Editing a minibinder against a DjlA N-terminal domain protein

The target is the co-chaperone DjlA N-terminal domain-containing protein from a Gammaproteobacteria bacterium.

Target sequence: MTRTGSGRPEMLGRLLDKLKAPETAEESPDHLLALAAAALLLEVAWADHDIADDELTLIETQLREQFGLTDSEVQALVAASREAHQDSVGVYGYTRTINEAFDEARKFELVTALWRLALADDGLHRYEEHTIRKIAELLYLSHSRFIEAKLRAKRDV

Starting binder: SEAELLARFFGFPMRFLSMSQEERDEVLERLLLLRDEYRRSGDEESAREVRELLAAVDPAYEEARRQ

Here is the predicted structure of the unmutated complex.
Amino acid sequence: MTRTGSGRPEMLGRLLDKLKAPETAEESPDHLLALAAAALLLEVAWADHDIADDELTLIETQLREQFGLTDSEVQALVAASREAHQDSVGVYGYTRTINEAFDEARKFELVTALWRLALADDGLHRYEEHTIRKIAELLYLSHSRFIEAKLRAKRDV
Amino acid sequence: SEAELLARFFGFPMRFLSMSQEERDEVLERLLLLRDEYRRSGDEESAREVRELLAAVDPAYEEARRQ
Repeated sequence: MTRTGSGRPEMLGRLLDKLKAPETAEESPDHLLALAAAALLLEVAWADHDIADDELTLIETQLREQFGLTDSEVQALVAASREAHQDSVGVYGYTRTINEAFDEARKFELVTALWRLALADDGLHRYEEHTIRKIAELLYLSHSRFIEAKLRAKRDV
Repeated sequence: SEAELLARFFGFPMRFLSMSQEERDEVLERLLLLRDEYRRSGDEESAREVRELLAAVDPAYEEARRQ
């Protein structure tokens, strides 16, 4: 069986392309935002610390439940993020692409989605608050907007 | 008055920077909630004063809002 693509590297590449040209993506805008937020979370979490096994389980659970990602999408994102971290390839690749392709309003929506994800579970909130703060800093979202995103997510929960 | 409160905070940016991260987050949260309340009540002068304080402690705030 000579199937093309393992799925993991191709998914990351195609996701970056979709973020650069979102109007051409087949996914809904909300689903594409969810994929972008998940990819960025994993990228920055790995760069910040070794992700503990129980932390990863919480992330995977909330990506399925809050972001509506399929098991296949979650597994591909996690595997690709671990591989990219080990190889130092793609470090901040999603960060760079999002900085170039998203305006401030879209970055705010992304960070709001991450807050919604983290606030759904107290354990995940403890693990990822610093990661979400780092993401906001890397995207040049102001401190006030970072807190505003948290307030927005609290009202939505 | 809100003007007197804001004038008292002219030195506030340095105090703000000396706070812990958690304290800074809570101050920003309270200011954002206050701004939103003034806007809902139609008190645009007080809302403007709070926005000026936000900009003083977070200079990128006004830049981001205008873009």

All structures and outcomes here are computed predictions, and none has been tested by experiment.

Trial 1 is A7G, and computed binding stays about level. Position 7, in the binder's first helix, makes no lasting contact as alanine or glycine, although binder Asp58 loses a hydrogen bond to the backbone of target His143. The starting design remains the running best.

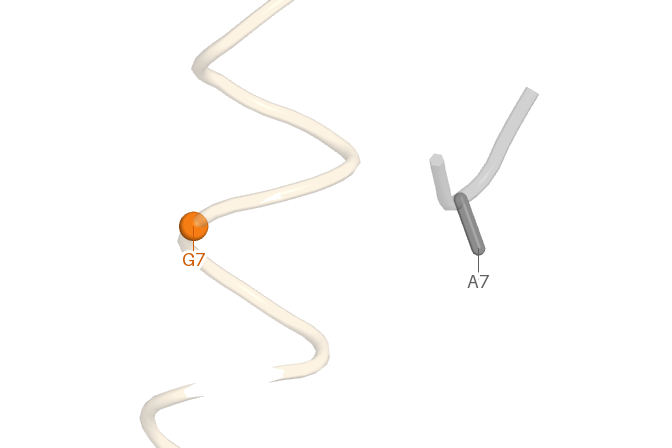
A7G, with the old binder laid onto the new pose and no target residue near enough to draw; close-ups show old side chains in gray, new ones in orange and target residues in blue. Throughout, dashed lines are the polar contacts of just the one model drawn; the text follows the consensus of the predictions, so the two can differ.

Trial 2 makes L28A, and computed binding goes down sharply. Leu28, in the binder's second helix, lies against target His143 and Ile147. The variant cannot be placed reliably, perhaps because alanine leaves a gap that nothing else in this design makes up for. Leucine stays.

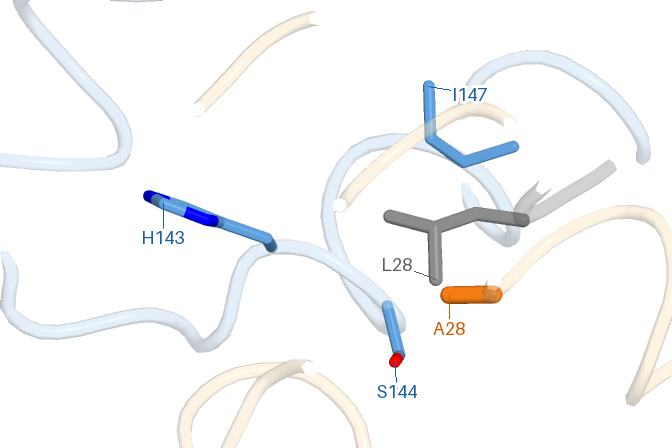
L28A laid onto the earlier pose, with target His143, Ser144 and Ile147.

Trial 3 pairs D25G/A64F, with a strongly negative predicted effect. Binder Asp25 forms a salt bridge with target Arg133 and rests on Ile147, despite the like charge of nearby Glu129. Binder Ala64, in the third helix, only grazes target Glu104. No dependable pose emerges. Glycine removes the bridge and may loosen the helix, but the bulky phenylalanine could also be responsible. Neither is kept.

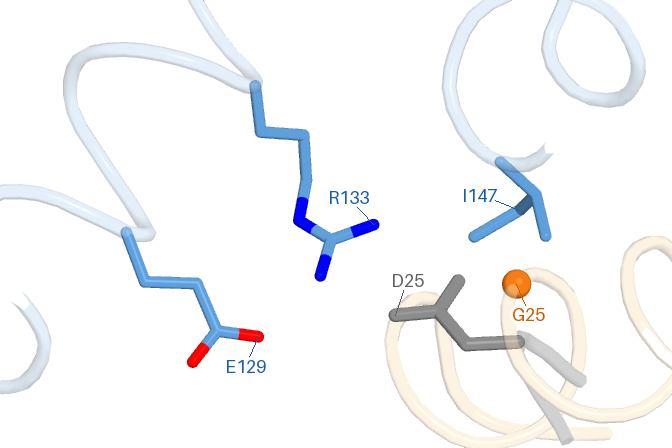
D25G laid onto the earlier pose, with target Glu129, Arg133 and Ile147.

With P59I in trial 4, computed binding goes up. Neither residue holds a contact from this third-helix position, but the surroundings shift. Binder Leu28 and Asp58 now pack against target Ser144, binder Tyr61 moves from Ser144 to His143, and Asp58 gives up its bond to the His143 backbone. Replacing proline may let the helix settle differently. This becomes the running best.

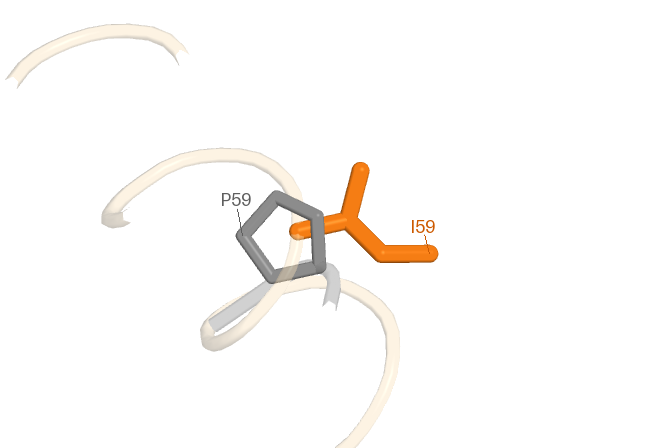
P59I, with no target residue near enough to draw.

Trial 5 is L32N, and the predicted effect is heavily negative. Leu32, in the binder's second helix, sits against target Ile147, Glu148 and Leu151. Polar asparagine is probably a poor match for this largely greasy patch, and the variant's placement is uncertain. The edit is dropped.

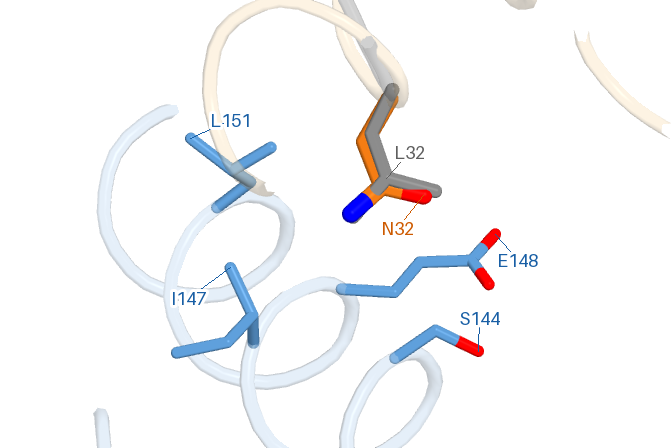
L32N laid onto the earlier pose, with target Ser144, Ile147, Glu148 and Leu151.

For P13L/R24Q in trial 6, the predicted effect is positive. These positions, in the binder's first and second helices, do not engage the target before or after, so the contacts leave the gain unexplained. Both edits carry forward.

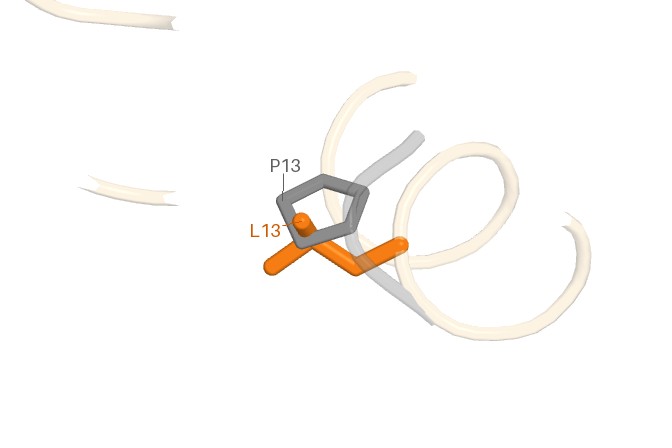
P13L, with no target residue in range.

Trial 7 introduces D25S/E29S, and computed binding goes down. Binder Asp25, which by now also hydrogen-bonds to target His143, gives way to a serine that merely brushes Ile147, and the Arg133 salt bridge goes too. Binder position 29 still touches target Leu151, but binder Leu33 no longer does. Binder Gln21 trades its His143 bond and Arg133 packing for a hydrogen bond to Arg133. Losing the aspartate is a plausible cause, though it is not isolated. The running best is unchanged.

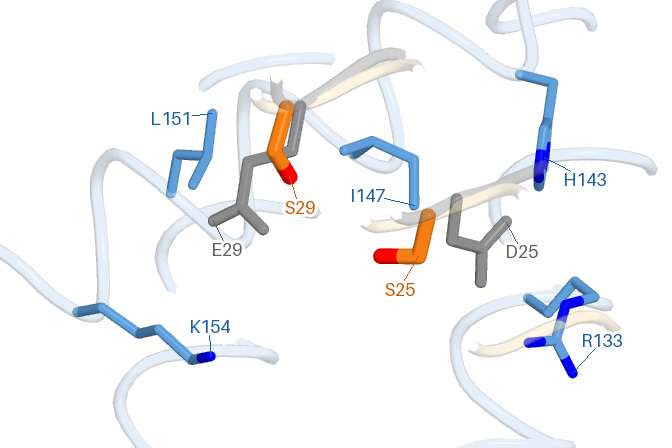
D25S/E29S, with target Arg133, His143, Ile147, Leu151 and Lys154.

Trial 8 makes F10E, and computed binding goes up. Neither side chain has a persistent target contact from the first helix. Binder Glu29 gains packing on target Ile147, so any benefit seems indirect. Glu10 joins the running best.

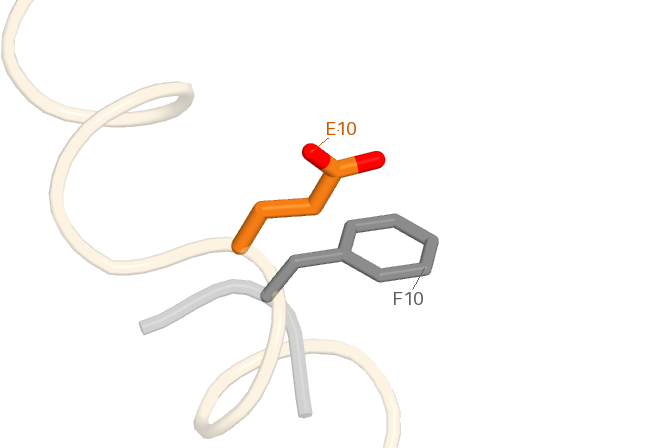
F10E, with no target residue close enough to show.

In trial 9, E49Y has a roughly neutral predicted effect. This third-helix position stays out of the interface, while binder Arg65 loses its packing on target Glu137 at little apparent cost. Glu49 is retained.

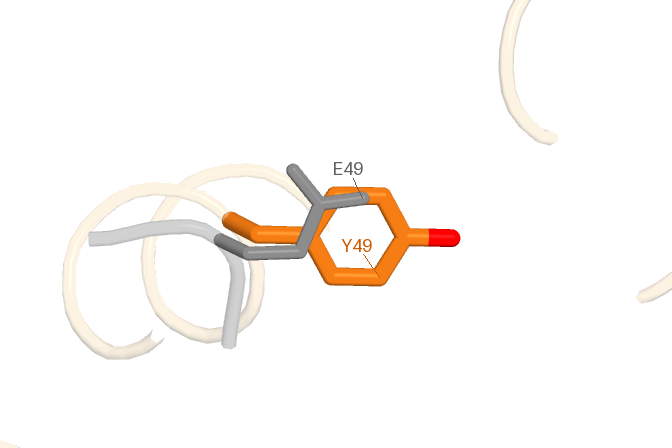
E49Y, with no target residue in range.

Trial 10, M14R, leaves computed binding essentially unchanged. Neither methionine nor arginine engages the target from this spot in the first helix, and the edit is set aside.

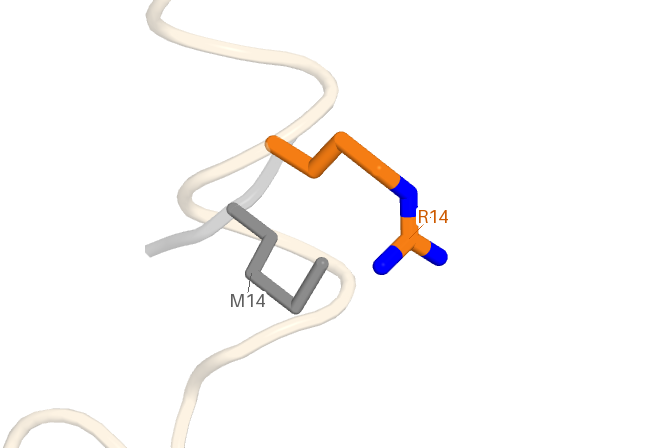
M14R, with no target residue near enough to draw.

Trial 11 combines E10F/L13P/I59P, and computed binding goes down steeply. All three restore starting residues, leaving only R24Q in place. None contacts the target steadily, and the visible loss is binder Glu29's packing on target Ile147. Prolines cannot donate a backbone hydrogen bond, so the binder's own helices may suffer, but the three effects cannot be separated. Glu10, Leu13 and Ile59 stay.

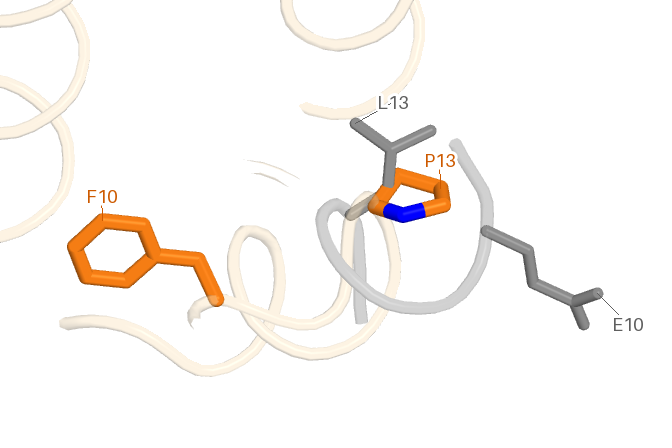
E10F/L13P, with the old binder laid onto the new pose and no target residue in range.

The predicted effect of D25P/L32F, trial 12, is negative. Binder Pro25 cannot keep the links to target Arg133 and His143 and only skims Ile147. Binder Phe32 keeps target Glu148 and Leu151 but exchanges Ile147 for Ser144. Binder Gln21 and Leu28 also lose their hold on His143, and Gln21 comes off Arg133. Either edit could be unsettling the second helix, and both are discarded.

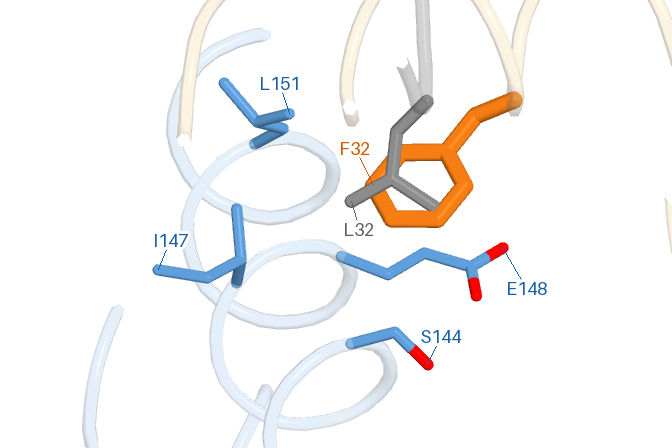
L32F, with target Ser144, Ile147, Glu148 and Leu151.

Trial 13 is Q21R/E29D, and computed binding goes down by a wide margin. Binder Arg21 still packs on target Arg133, but brings positive charge beside it and lacks glutamine's hydrogen bond to His143. The shorter binder Asp29 reaches target Leu151 but no longer Ile147, and a salt bridge from binder Asp36 to target Arg155 disappears. Repulsion and reduced packing may both contribute. Neither edit is adopted.

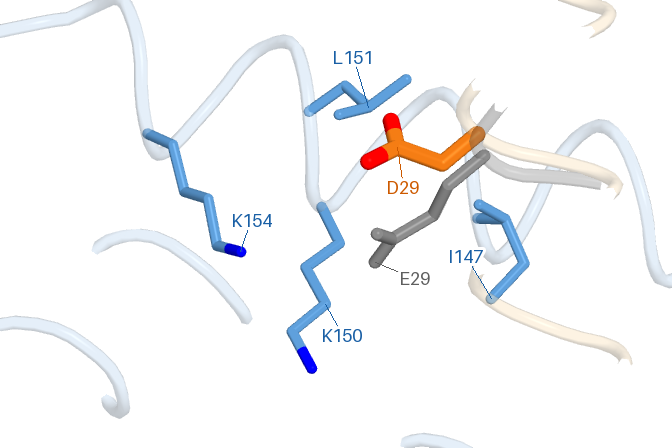
E29D, with target Ile147, Lys150, Leu151 and Lys154.

Trial 14 brings L28A/E29W/R66A, and the predicted effect is positive. Binder Trp29 keeps glutamate's packing on target Ile147 and Leu151 and extends it to Lys150 and Lys154, whose long carbon chains suit a broad aromatic ring. Binder Ala28 retains only Ile147, leaving His143 and Ser144, while position 66 in the third helix has no regular contact either way. Binder Gln21 loses its His143 bond, and binder Leu32 leaves Leu151. Since L28A alone was so costly, tryptophan may be compensating, though no variant tests it separately. All three edits enter the running best.

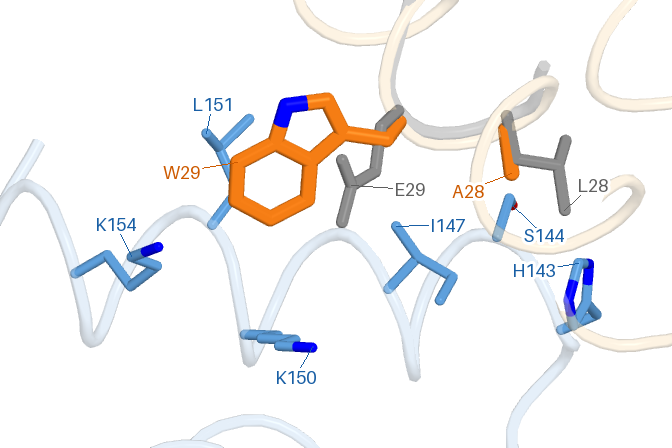
E29W and L28A, with target His143, Ser144, Ile147, Lys150, Leu151 and Lys154.

With Q21E/Y61R in trial 15, computed binding goes down markedly. Beforehand, binder Gln21 rests on target Arg133 and binder Tyr61 on His143; afterward the pose is too uncertain to read. Glutamate might be expected to suit Arg133, which casts suspicion on the loss of the tyrosine ring, but either edit could be the cause. Both are left behind.

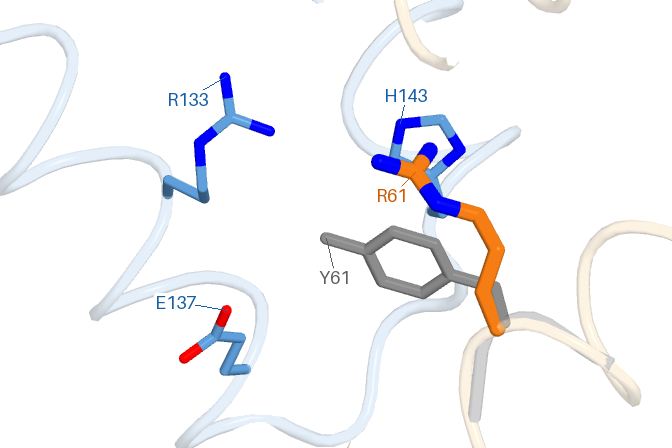
Y61R laid onto the earlier pose, with target Arg133, Glu137 and His143.

Trial 16 makes L32F alone, and the predicted effect is strongly negative. Binder Phe32 keeps leucine's contacts with target Ile147 and Glu148 and adds Ser144, yet binder Trp29 comes off target Lys150 and binder Asp58 stops packing on target Ser142. The larger ring probably disturbs the surrounding fit. Leu32 stays.

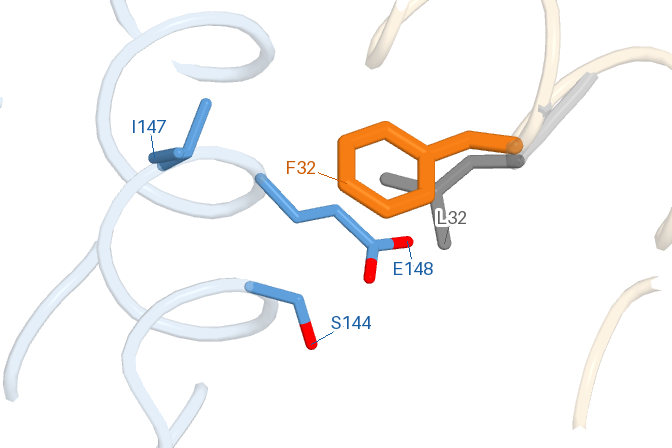
L32F, with the old binder laid onto the new pose, beside target Ser144, Ile147 and Glu148.

The best design overall is that of trial 14, carrying F10E/P13L/R24Q/L28A/E29W/P59I/R66A. Its computed binding is far above the starting binder's, and its interface is predicted with confidence.

Final binder: SEAELLARFEGFLMRFLSMSQEEQDEVAWRLLLLRDEYRRSGDEESAREVRELLAAVDIAYEEARAQ

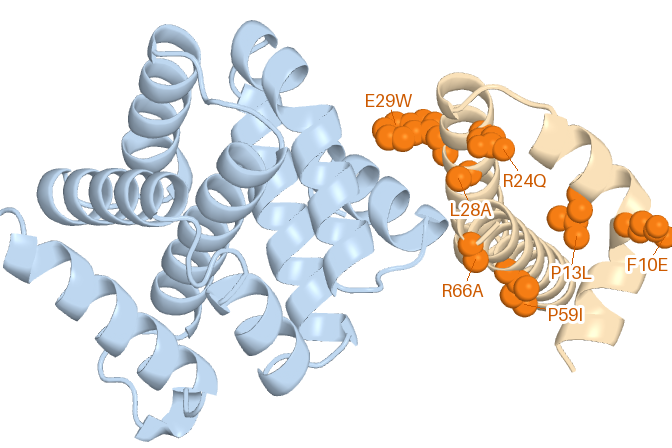
The final complex, with the target pale blue, the binder pale orange and side chains that differ from the start as orange spheres.

The predictions favor a binder whose second helix covers target Ile147 and Leu151 with well-fitted nonpolar side chains. They prefer leucine at binder position 32 to both polar asparagine and bulky phenylalanine, with Leu33 alongside on Leu151. The best design has tryptophan at 29, reaching target Lys150 and Lys154, and alanine at 28 is favored only in the combination that includes it.

Around this patch, the modelled interface pairs binder Asp25 with target Arg133 and His143, binder Arg35 with target Glu148, and binder Arg65 with target Glu137. Binder Asp58 hydrogen-bonds to target Ser142 and Ser144, while neutral Gln21 rests on target Arg133 and aromatic Tyr61 on His143. Replacing Asp25 or Tyr61, or putting a charge at 21, looks best avoided, though each was tried only alongside another edit. Away from the interface, the predictions favor Glu10, Leu13 and Ile59 together over the original phenylalanine and prolines.